Researcher: The target is a helix-turn-helix type 11 domain-containing protein from Candidatus Koribacter versatilis, or possibly one domain of it: MFPDHAAEAERRIHEVLTGNKPWPLPNEARAVLRILRDHKGARNAISIAALTEKTGLDAREVKEQVRSLVVDFKLKICGSRVQPYGYYVATSSEEIEAGIRPLYGEGVSLFRRVRALGGDQAVKEMEGQIRAALDQEAVNG

The starting design is a 68-residue minibinder: SSREQIKEIIKIMGVAYKKLYKQYGDDPEYRDALDELKLTIKEMFLLAAGLSPDADELFAAFDAFFDQ

This is the structural model for those sequences.
């Protein structure tokens, strides 16, 4: 059983805002994280437009700062594909799983760009392997 | 389980990424898309590690995988 993700998320955010690991949080990422701290749970997602207004960063820079907060600082920040759209700090395993699923589509889209340039067979193999993994869960359930 | 399925899909994408990088990583036409793909897969892995108690060890191993 996983512990309370909301309490863990707050602990990690505090550590990142006040610490220096892996390095001190850059000013732009700090501005974004301070706002996201108040947006725990998918129901409380904040739009990219609101983040740009509150931070002064443009939409591309907001997205890059969120990615760095996840990849470099190990924060569980997810995008919402339903209203309210935008970013939120995940507070449950279900929200983390829901945040990963849109990234599958984004990843497949990027593989398809590479396929259009000439990598067709590797991409078809990957798509087939993903479908088999998804179908195996349905069969076993 | 859905957690094991998520991990398997991310692994499948990582392997496919490495195959494409070997073939096309020196080609500037492909490089922008491959770089974005690497970051997307790392993001998925980092989130999925939040479903596992050994996340830090898995992330370090996965990051080393992409840097080879």
């Amino acid at each position: 059983m996983f512990p309370d993700h909301a309490a863990e998320a707050e602990r990690r955010i505090h550590e990142v805002l006040t610490g220096n690991k892996p390095w001190p949080l850059p000013n732009e990422a700090r501005a974004v994280l301070r706002i996201l701290r108040d947006h725990k749970g998918a129901r409380n997602a904040i739009s990219i437009a609101a983040l740009t207004e509150k931070t002064g960063l443009d939409a591309r820079e907001v997205k890059e700062q969120v990615r760095s907060l996840v990849v470099d600082f190990k924060l569980k920040i997810c995008g919402s594909r339903v209203q309210p759209y935008g970013y939120y700090v995940a507070t449950s395993s279900e929200e983390i799983e829901a945040g990963i699923r849109p990234l599958y589509g984004e990843g497949v889209s990027l593989f398809r760009r590479v396929r259009a340039l000439g990598g067709d067979q590797a991409v078809k193999e990957m798509e087939g392997q993903i479908r088999a993994a998804l179908d195996q869960e349905a069969v076993n359930g | 389980s859905s957690r094991e399925q998520i991990k398997e899909i991310i692994k499948i994408m990582g392997v496919a990424y490495k195959k494409l990088y070997k073939q096309y990583g020196d080609d500037p036409e492909y490089r922008d898309a491959l770089d974005e793909l690497k970051l997307t897969i790392k993001e998925m892995f980092l989130l999925a590690a939040g479903l596992s108690p050994d996340a830090d060890e898995l992330f370090a191993a996965f990051d080393a995988f992409f840097d080879q």

Where does it sit?

Modeller: On a largely helical surface. The binder's first two helices cover target residues including Ile100, Leu103, Tyr104, Phe111 and Ile130. The second also passes the target's Arg67, Val70 and Val71, and the third reaches Lys74. All structures and binding outcomes here are computed predictions, not measurements. Each mutant is built on and compared with the reference, the best design so far.

Researcher: Take isoleucine in place of Tyr30, glutamine for Leu37, leucine for Glu43 and proline for Leu46, all in the binder's second helix. The originals touch the target's Val114, Phe111, Arg67 and Val71, respectively. Is binding up, down or flat?

Modeller: Far down in the prediction, with no reliable placement on the target. Proline may disrupt the helix, and Glu43's salt bridge to Arg67 becomes impossible, but no single mutation can be blamed.

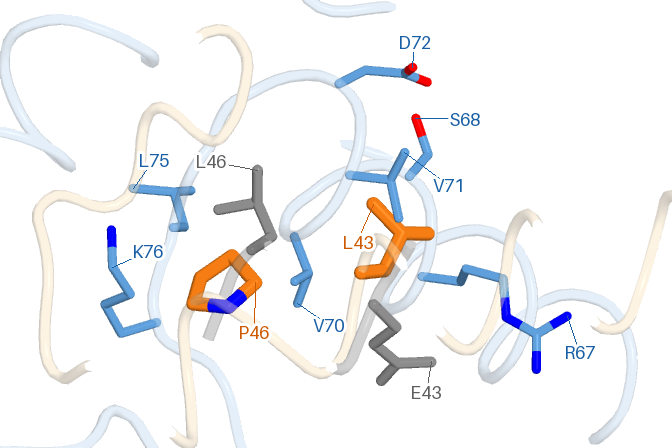
Leucine 43 and proline 46 overlaid on the earlier pose near the target's Arg67, Val70 and Val71, with old side chains gray, new ones orange and target residues blue. These views use one predicted model apiece and draw its polar contacts as dashes; the description keeps to bonds found in a majority of the models.

Researcher: Now glutamate in place of Ile12, valine for Leu39 and tryptophan for Phe59. Ile12, in the first helix, meets the target's Met126, Gln129 and Ile130; Leu39 meets Arg67, and Phe59 meets Lys74. True or false: this mutant binds less well.

Modeller: True, as predicted, and its position is uncertain. A charge against methionine and isoleucine could be costly, though the other mutations may contribute.

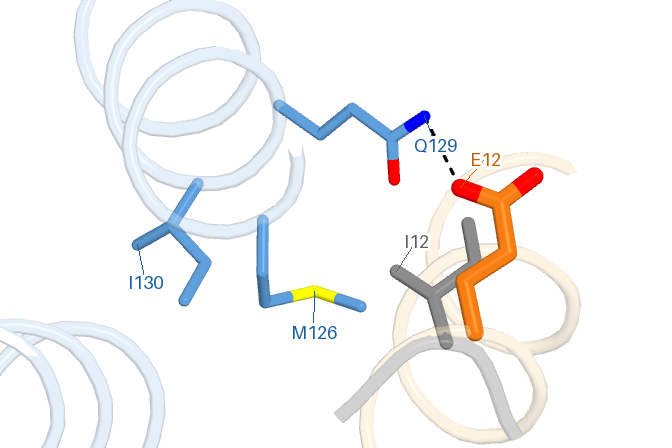
Glutamate in place of Ile12, by the target's Met126, Gln129 and Ile130.

Researcher: Consider asparagine in place of Ser1, glutamine for Leu20, tyrosine for Leu46 and phenylalanine for Leu47. Ser1 grazes the target's Glu137, Leu20 touches Phe111 and Val114, and the adjacent leucines share Val70. Beneficial, detrimental or neutral?

Modeller: Predicted to be highly detrimental, with no dependable pose. Neighbouring rings might crowd the site, while glutamine makes a hydrophobic contact polar.

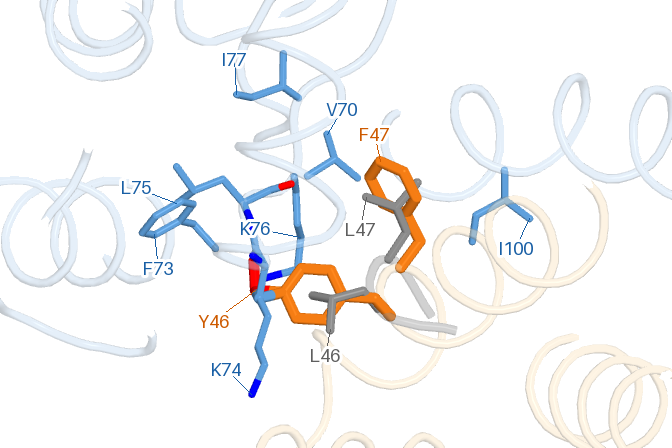
Tyrosine 46 and phenylalanine 47 near the target's Val70, Lys74, Lys76 and Ile100.

Researcher: Does serine in place of Leu46, on its own, strengthen or weaken the complex? The leucine rests against the target's Val70, Val71 and Lys74.

Modeller: It strengthens the modelled complex, and this becomes the reference. Ser46 still touches Val70 and hydrogen-bonds to that residue's backbone, while its own backbone bonds to the target's Lys76. This spot seems to value polar contacts over leucine's hydrophobic cover.

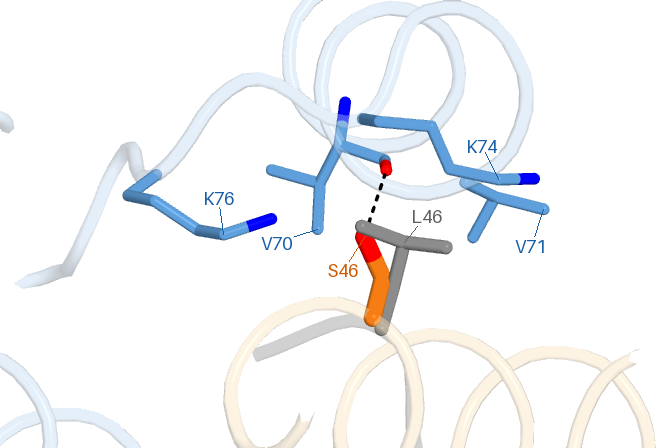
Serine in place of Leu46, by the target's Val70, Val71, Lys74 and Lys76.

Researcher: With valine in place of Ile41, a second-helix residue that only brushes the target's Phe111, is the binder stronger or weaker?

Modeller: Weaker, by prediction. Val41 has no lasting target contact. Elsewhere, the binder's Glu29 leaves the target's Leu117, and its Ser2 gains a hydrogen bond to Arg101. These shifts explain little; isoleucine may help support the binder's own fold.

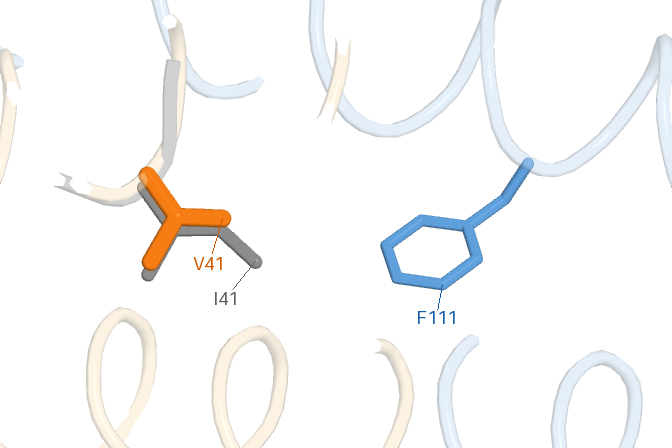
Valine in place of Ile41, near the target's Phe111.

Researcher: Try tryptophan in place of Tyr30, which lies against the target's Val114 and Leu117 and hydrogen-bonds to Leu117's backbone. Up, down or flat?

Modeller: Predicted binding is down. Trp30 keeps both neighbours and reaches the target's Gly118 and Gly119, but the hydrogen bond disappears. That loss or the bulkier ring may outweigh the extra contact.

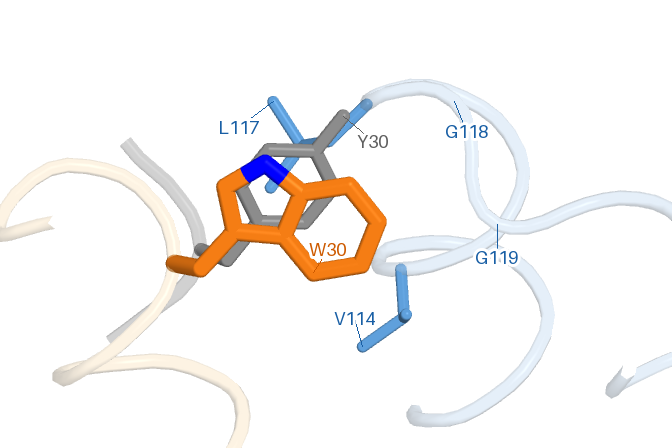
Tryptophan in place of Tyr30, by the target's Val114, Leu117, Gly118 and Gly119.

Researcher: Next, phenylalanine in place of Met13, valine for Leu20 and leucine for Glu29. Met13, in the first helix, sits among the target's Tyr104, Gly107, Val108, Phe111 and Ile130. Leu20 touches Phe111, Val114 and Val123, and Glu29 touches Leu117. True or false: binding suffers.

Modeller: False; it is predicted to improve, and all three mutations enter the reference. Phe13 keeps methionine's neighbours, Val20 gives up Val114, and Leu29 stays on Leu117. A rigid ring may fill the aromatic-lined patch better, and leucine suits a hydrophobic partner, but this mutant cannot separate their effects.

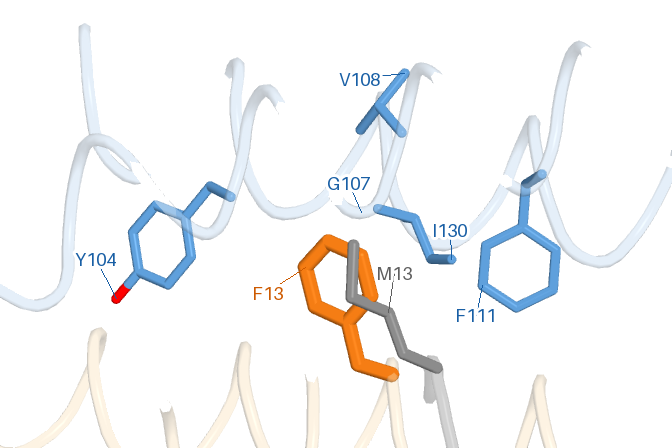
Phenylalanine in place of Met13, among the target's Tyr104, Val108, Phe111 and Ile130.

Researcher: Choose beneficial, detrimental or neutral for glutamine in place of Glu43. The glutamate touches the target's Val70, Val71 and Leu103, forms a salt bridge with Arg67, and lies near the like-charged Glu106.

Modeller: Neutral in the prediction, so Glu43 stays. Gln43 retains Val70 and Leu103. Removing the charge loses both an attraction and a repulsion, which may cancel.

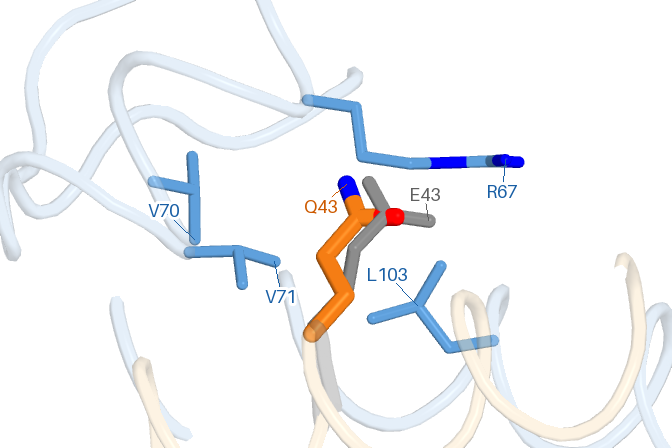
Glutamine in place of Glu43, near the target's Arg67, Val70, Val71 and Leu103.

Researcher: Does glutamate in place of Ser46 strengthen or weaken the complex? Serine has those hydrogen bonds to the target's Val70 and Lys76.

Modeller: Neither, as modelled, and serine stays. Glu46 keeps the backbone bond to Lys76 and trades the Val70 bond for a salt bridge with the target's Lys74, which the binder's Phe59 no longer touches. Small size is apparently unnecessary here; the Lys76 bond may be the useful common feature.

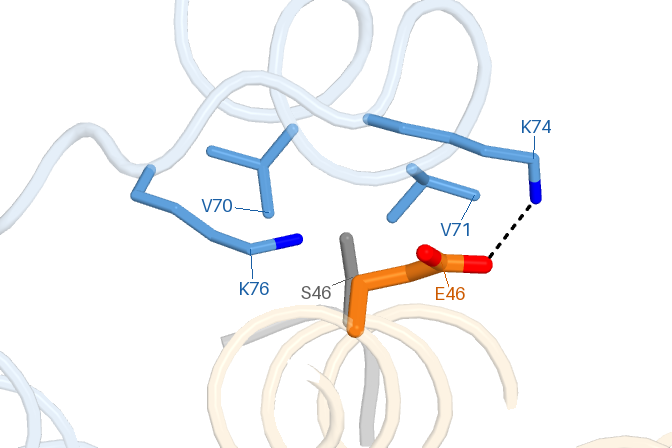
Glutamate in place of Ser46, by the target's Val70, Lys74 and Lys76.

Researcher: Take valine in place of Ile9, aspartate for Glu36, lysine for Leu47 and phenylalanine for Leu51. On the target, Ile9 touches Tyr104 and Leu134, Glu36 pairs with Arg67, Leu47 meets Val70, Cys78 and Ile100, and Leu51 meets Ser93, Ile96 and Glu97. Stronger or weaker?

Modeller: Predicted to be much weaker, without a trustworthy docking position. Lysine in Leu47's mostly hydrophobic surroundings is a plausible cause, though it isn't isolated.

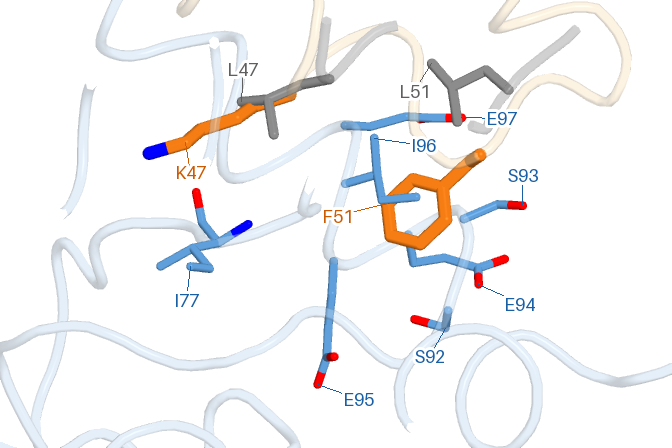
Lysine 47 and phenylalanine 51 overlaid on the earlier pose near the target's Ile77, Ser93, Ile96 and Glu97.

Researcher: Now glycine in place of Ala16, threonine for Ala33, aspartate for Glu36 and tyrosine for Phe59. Ala16 touches the target's Phe111 and Met126, Ala33 skims Leu110, Arg113 and Val114, Glu36 meets Arg67 and Leu110, and Phe59 lies against Lys74. Up, down or flat?

Modeller: Up in the prediction, and the reference takes all four. Thr33 settles against Leu110 and Arg113, Asp36 preserves the Arg67 salt bridge, and Tyr59 adds a hydrogen bond to Lys74, while Gly16 makes only faint contact. The binder's Thr40 also gains a hydrogen bond to Arg67. Closer packing and new polar bonds could explain the gain, but the credit belongs to the set.

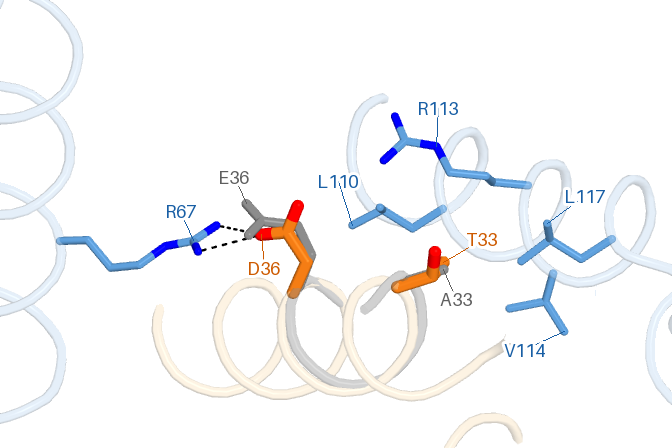
Threonine 33 and aspartate 36 by the target's Arg67, Leu110 and Arg113.

Researcher: Put methionine back in place of Phe13, whose ring touches the target's Tyr104, Gly107, Val108, Phe111 and Ile130. True or false: it now binds less well.

Modeller: True, according to the prediction, so Phe13 stays. Methionine keeps most of those neighbours but misses Val108. This lone reversal supports the idea that the ring fills the patch better.

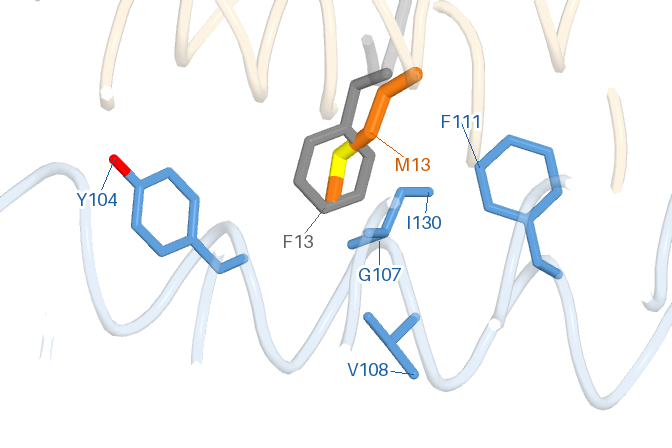
Methionine in place of Phe13, among the target's Tyr104, Val108, Phe111 and Ile130.

Researcher: Consider glutamate in place of Gln5, arginine for Glu8 and methionine for Leu39. Gln5 touches the target's Glu137 and Asn140, Glu8 has no consistent partner, and Leu39 touches Arg67. Beneficial, detrimental or neutral?

Modeller: Neutral as computed, and none is kept. Glu5 loses Asn140, Arg8 just grazes the target's Ala133 and Gln136, and Met39 adds Val71. These positions may be tolerant, or their effects may offset each other.

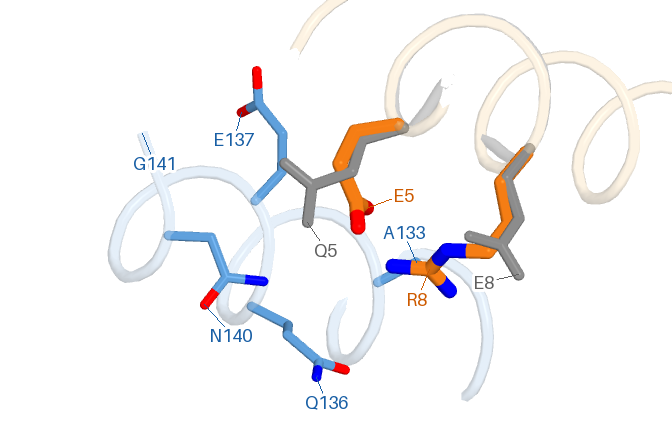
Glutamate 5 and arginine 8 near the target's Ala133, Gln136, Glu137 and Asn140.

Researcher: Does isoleucine in place of Val15 strengthen or weaken the complex? This first-helix valine makes only glancing contact with the target's Met126.

Modeller: Neither, by prediction, so valine stays. Isoleucine's contact is equally slight, probably too peripheral for an extra carbon to matter. A new hydrogen bond from the binder's Tyr59 to the target's Lys76 brings no evident gain.

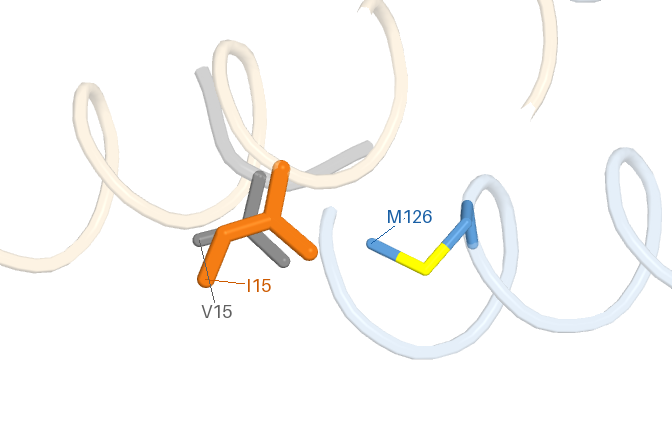
Isoleucine in place of Val15, near the target's Met126.

Researcher: Try leucine in place of Ile12, lysine for Gln23 and phenylalanine for Tyr30. Ile12 touches the target's Gln129 and Ile130, Gln23 brushes Asp120 and Ala122, and Tyr30 touches Val114 and Leu117. Stronger or weaker?

Modeller: Predicted to be about on par, so the reference stands. Leu12 keeps only Ile130, Lys23 forms a salt bridge with Asp120, and Phe30 adds the target's Gly118. Tyr30 already lacks its Leu117 hydrogen bond in this reference, which may make its hydroxyl dispensable.

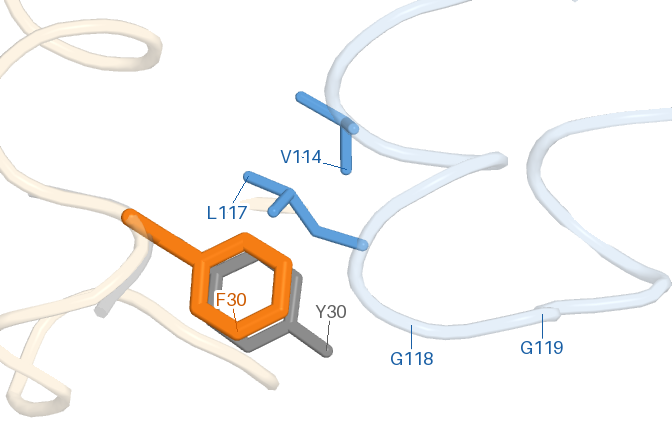
Phenylalanine in place of Tyr30, by the target's Val114, Leu117 and Gly118.

Researcher: What about leucine in place of Phe13, which spans the target's patch from Tyr104 to Phe111 and Ile130? Up, down or flat?

Modeller: Predicted binding goes down. Leu13 holds Phe111 and Ile130 but loses Tyr104, Gly107 and Val108. As with methionine, being hydrophobic seems insufficient without the ring's breadth.

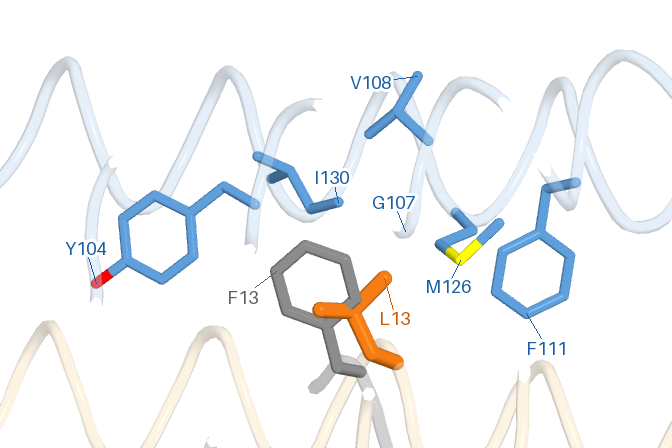
Leucine in place of Phe13, among the target's Tyr104, Val108, Phe111 and Ile130.

Researcher: Combine phenylalanine in place of Ile9, methionine for Phe13 and glutamate for Lys42. Ile9 touches the target's Tyr104, Ala133, Leu134 and Glu137, Phe13 occupies the neighbouring patch, and Lys42 touches Val71. True or false: binding drops.

Modeller: True, and the predicted drop is large. Phe9 loses Leu134 and Met13 loses Val108, while Glu42 keeps Val71. The binder's Asp36 and Thr40 also lose their bonds to the target's Arg67. Methionine alone does less harm, so the other mutations probably add to it.

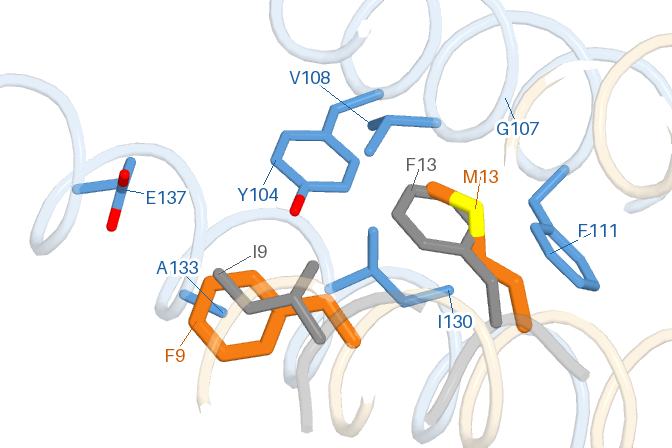
Phenylalanine 9 and methionine 13 near the target's Tyr104, Phe111, Ile130 and Ala133.

Researcher: Choose beneficial, detrimental or neutral for histidine in place of Thr40. This second-helix threonine touches the target's Leu103 and hydrogen-bonds to Arg67.

Modeller: Detrimental, as modelled. His40 bonds to the target's backbone at Leu103 and Gly107 and reaches Glu106 and Leu110, but loses Arg67. The binder's Leu37 and Glu43 also shed contacts, suggesting that the larger ring unsettles its neighbours.

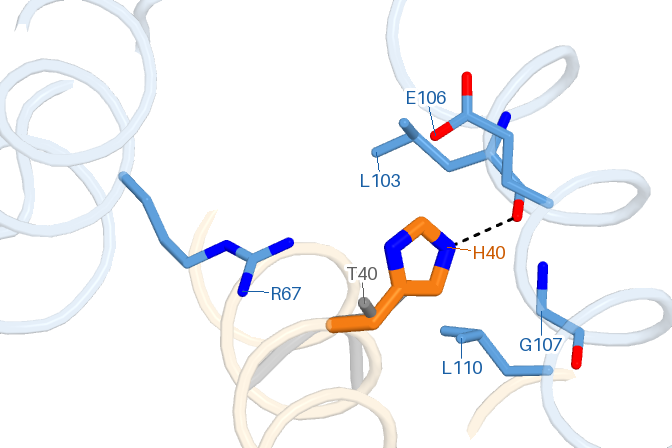
Histidine in place of Thr40, near the target's Arg67, Leu103, Glu106 and Gly107.

Researcher: Which design comes out best?

Modeller: The one carrying Phe13, Gly16, Val20, Leu29, Thr33, Asp36, Ser46 and Tyr59. It has a confidently modelled interface and is predicted to bind far better than the start.

Its sequence is: SSREQIKEIIKIFGVGYKKVYKQYGDDPLYRDTLDDLKLTIKEMFSLAAGLSPDADELYAAFDAFFDQ

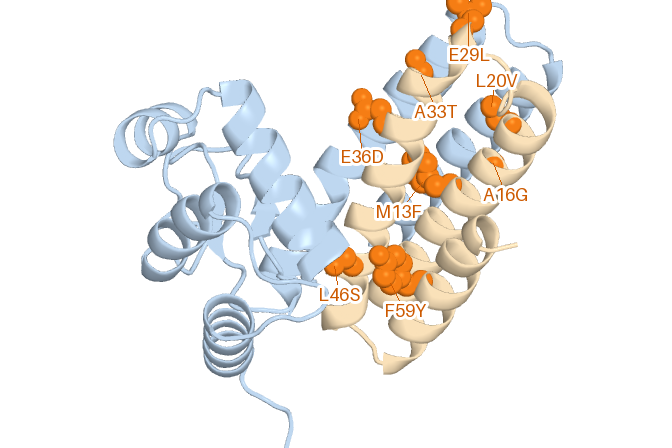
The whole final complex, with the target pale blue, the binder pale orange and side chains that differ from the start as orange spheres.

Researcher: What does this target want from a binder?

Modeller: The predictions favor a hydrophobic centre with phenylalanine at binder position 13, against the target's Tyr104, Val108 and Phe111. The binder's Ile6, Ile9, Ile12, Leu37, Met44, Leu47 and Leu51 extend that surface, with Leu29 and Tyr30 covering the target's Leu117.

Beside it, they favor polar partners: an acid at binder position 36 and threonine at 40 for the target's Arg67, serine or glutamate at 46 near Val70 and Lys76, and tyrosine at 59 for Lys74. The evidence for 36 and 59 comes only from combined mutations.

They disfavor methionine or leucine at 13, tryptophan at 30, histidine at 40 and valine at 41. Proline within the second helix and charges at hydrophobic positions 12 and 47 also look risky, though none appears alone. Extra contacts do not reliably improve predicted binding, especially when they displace existing ones.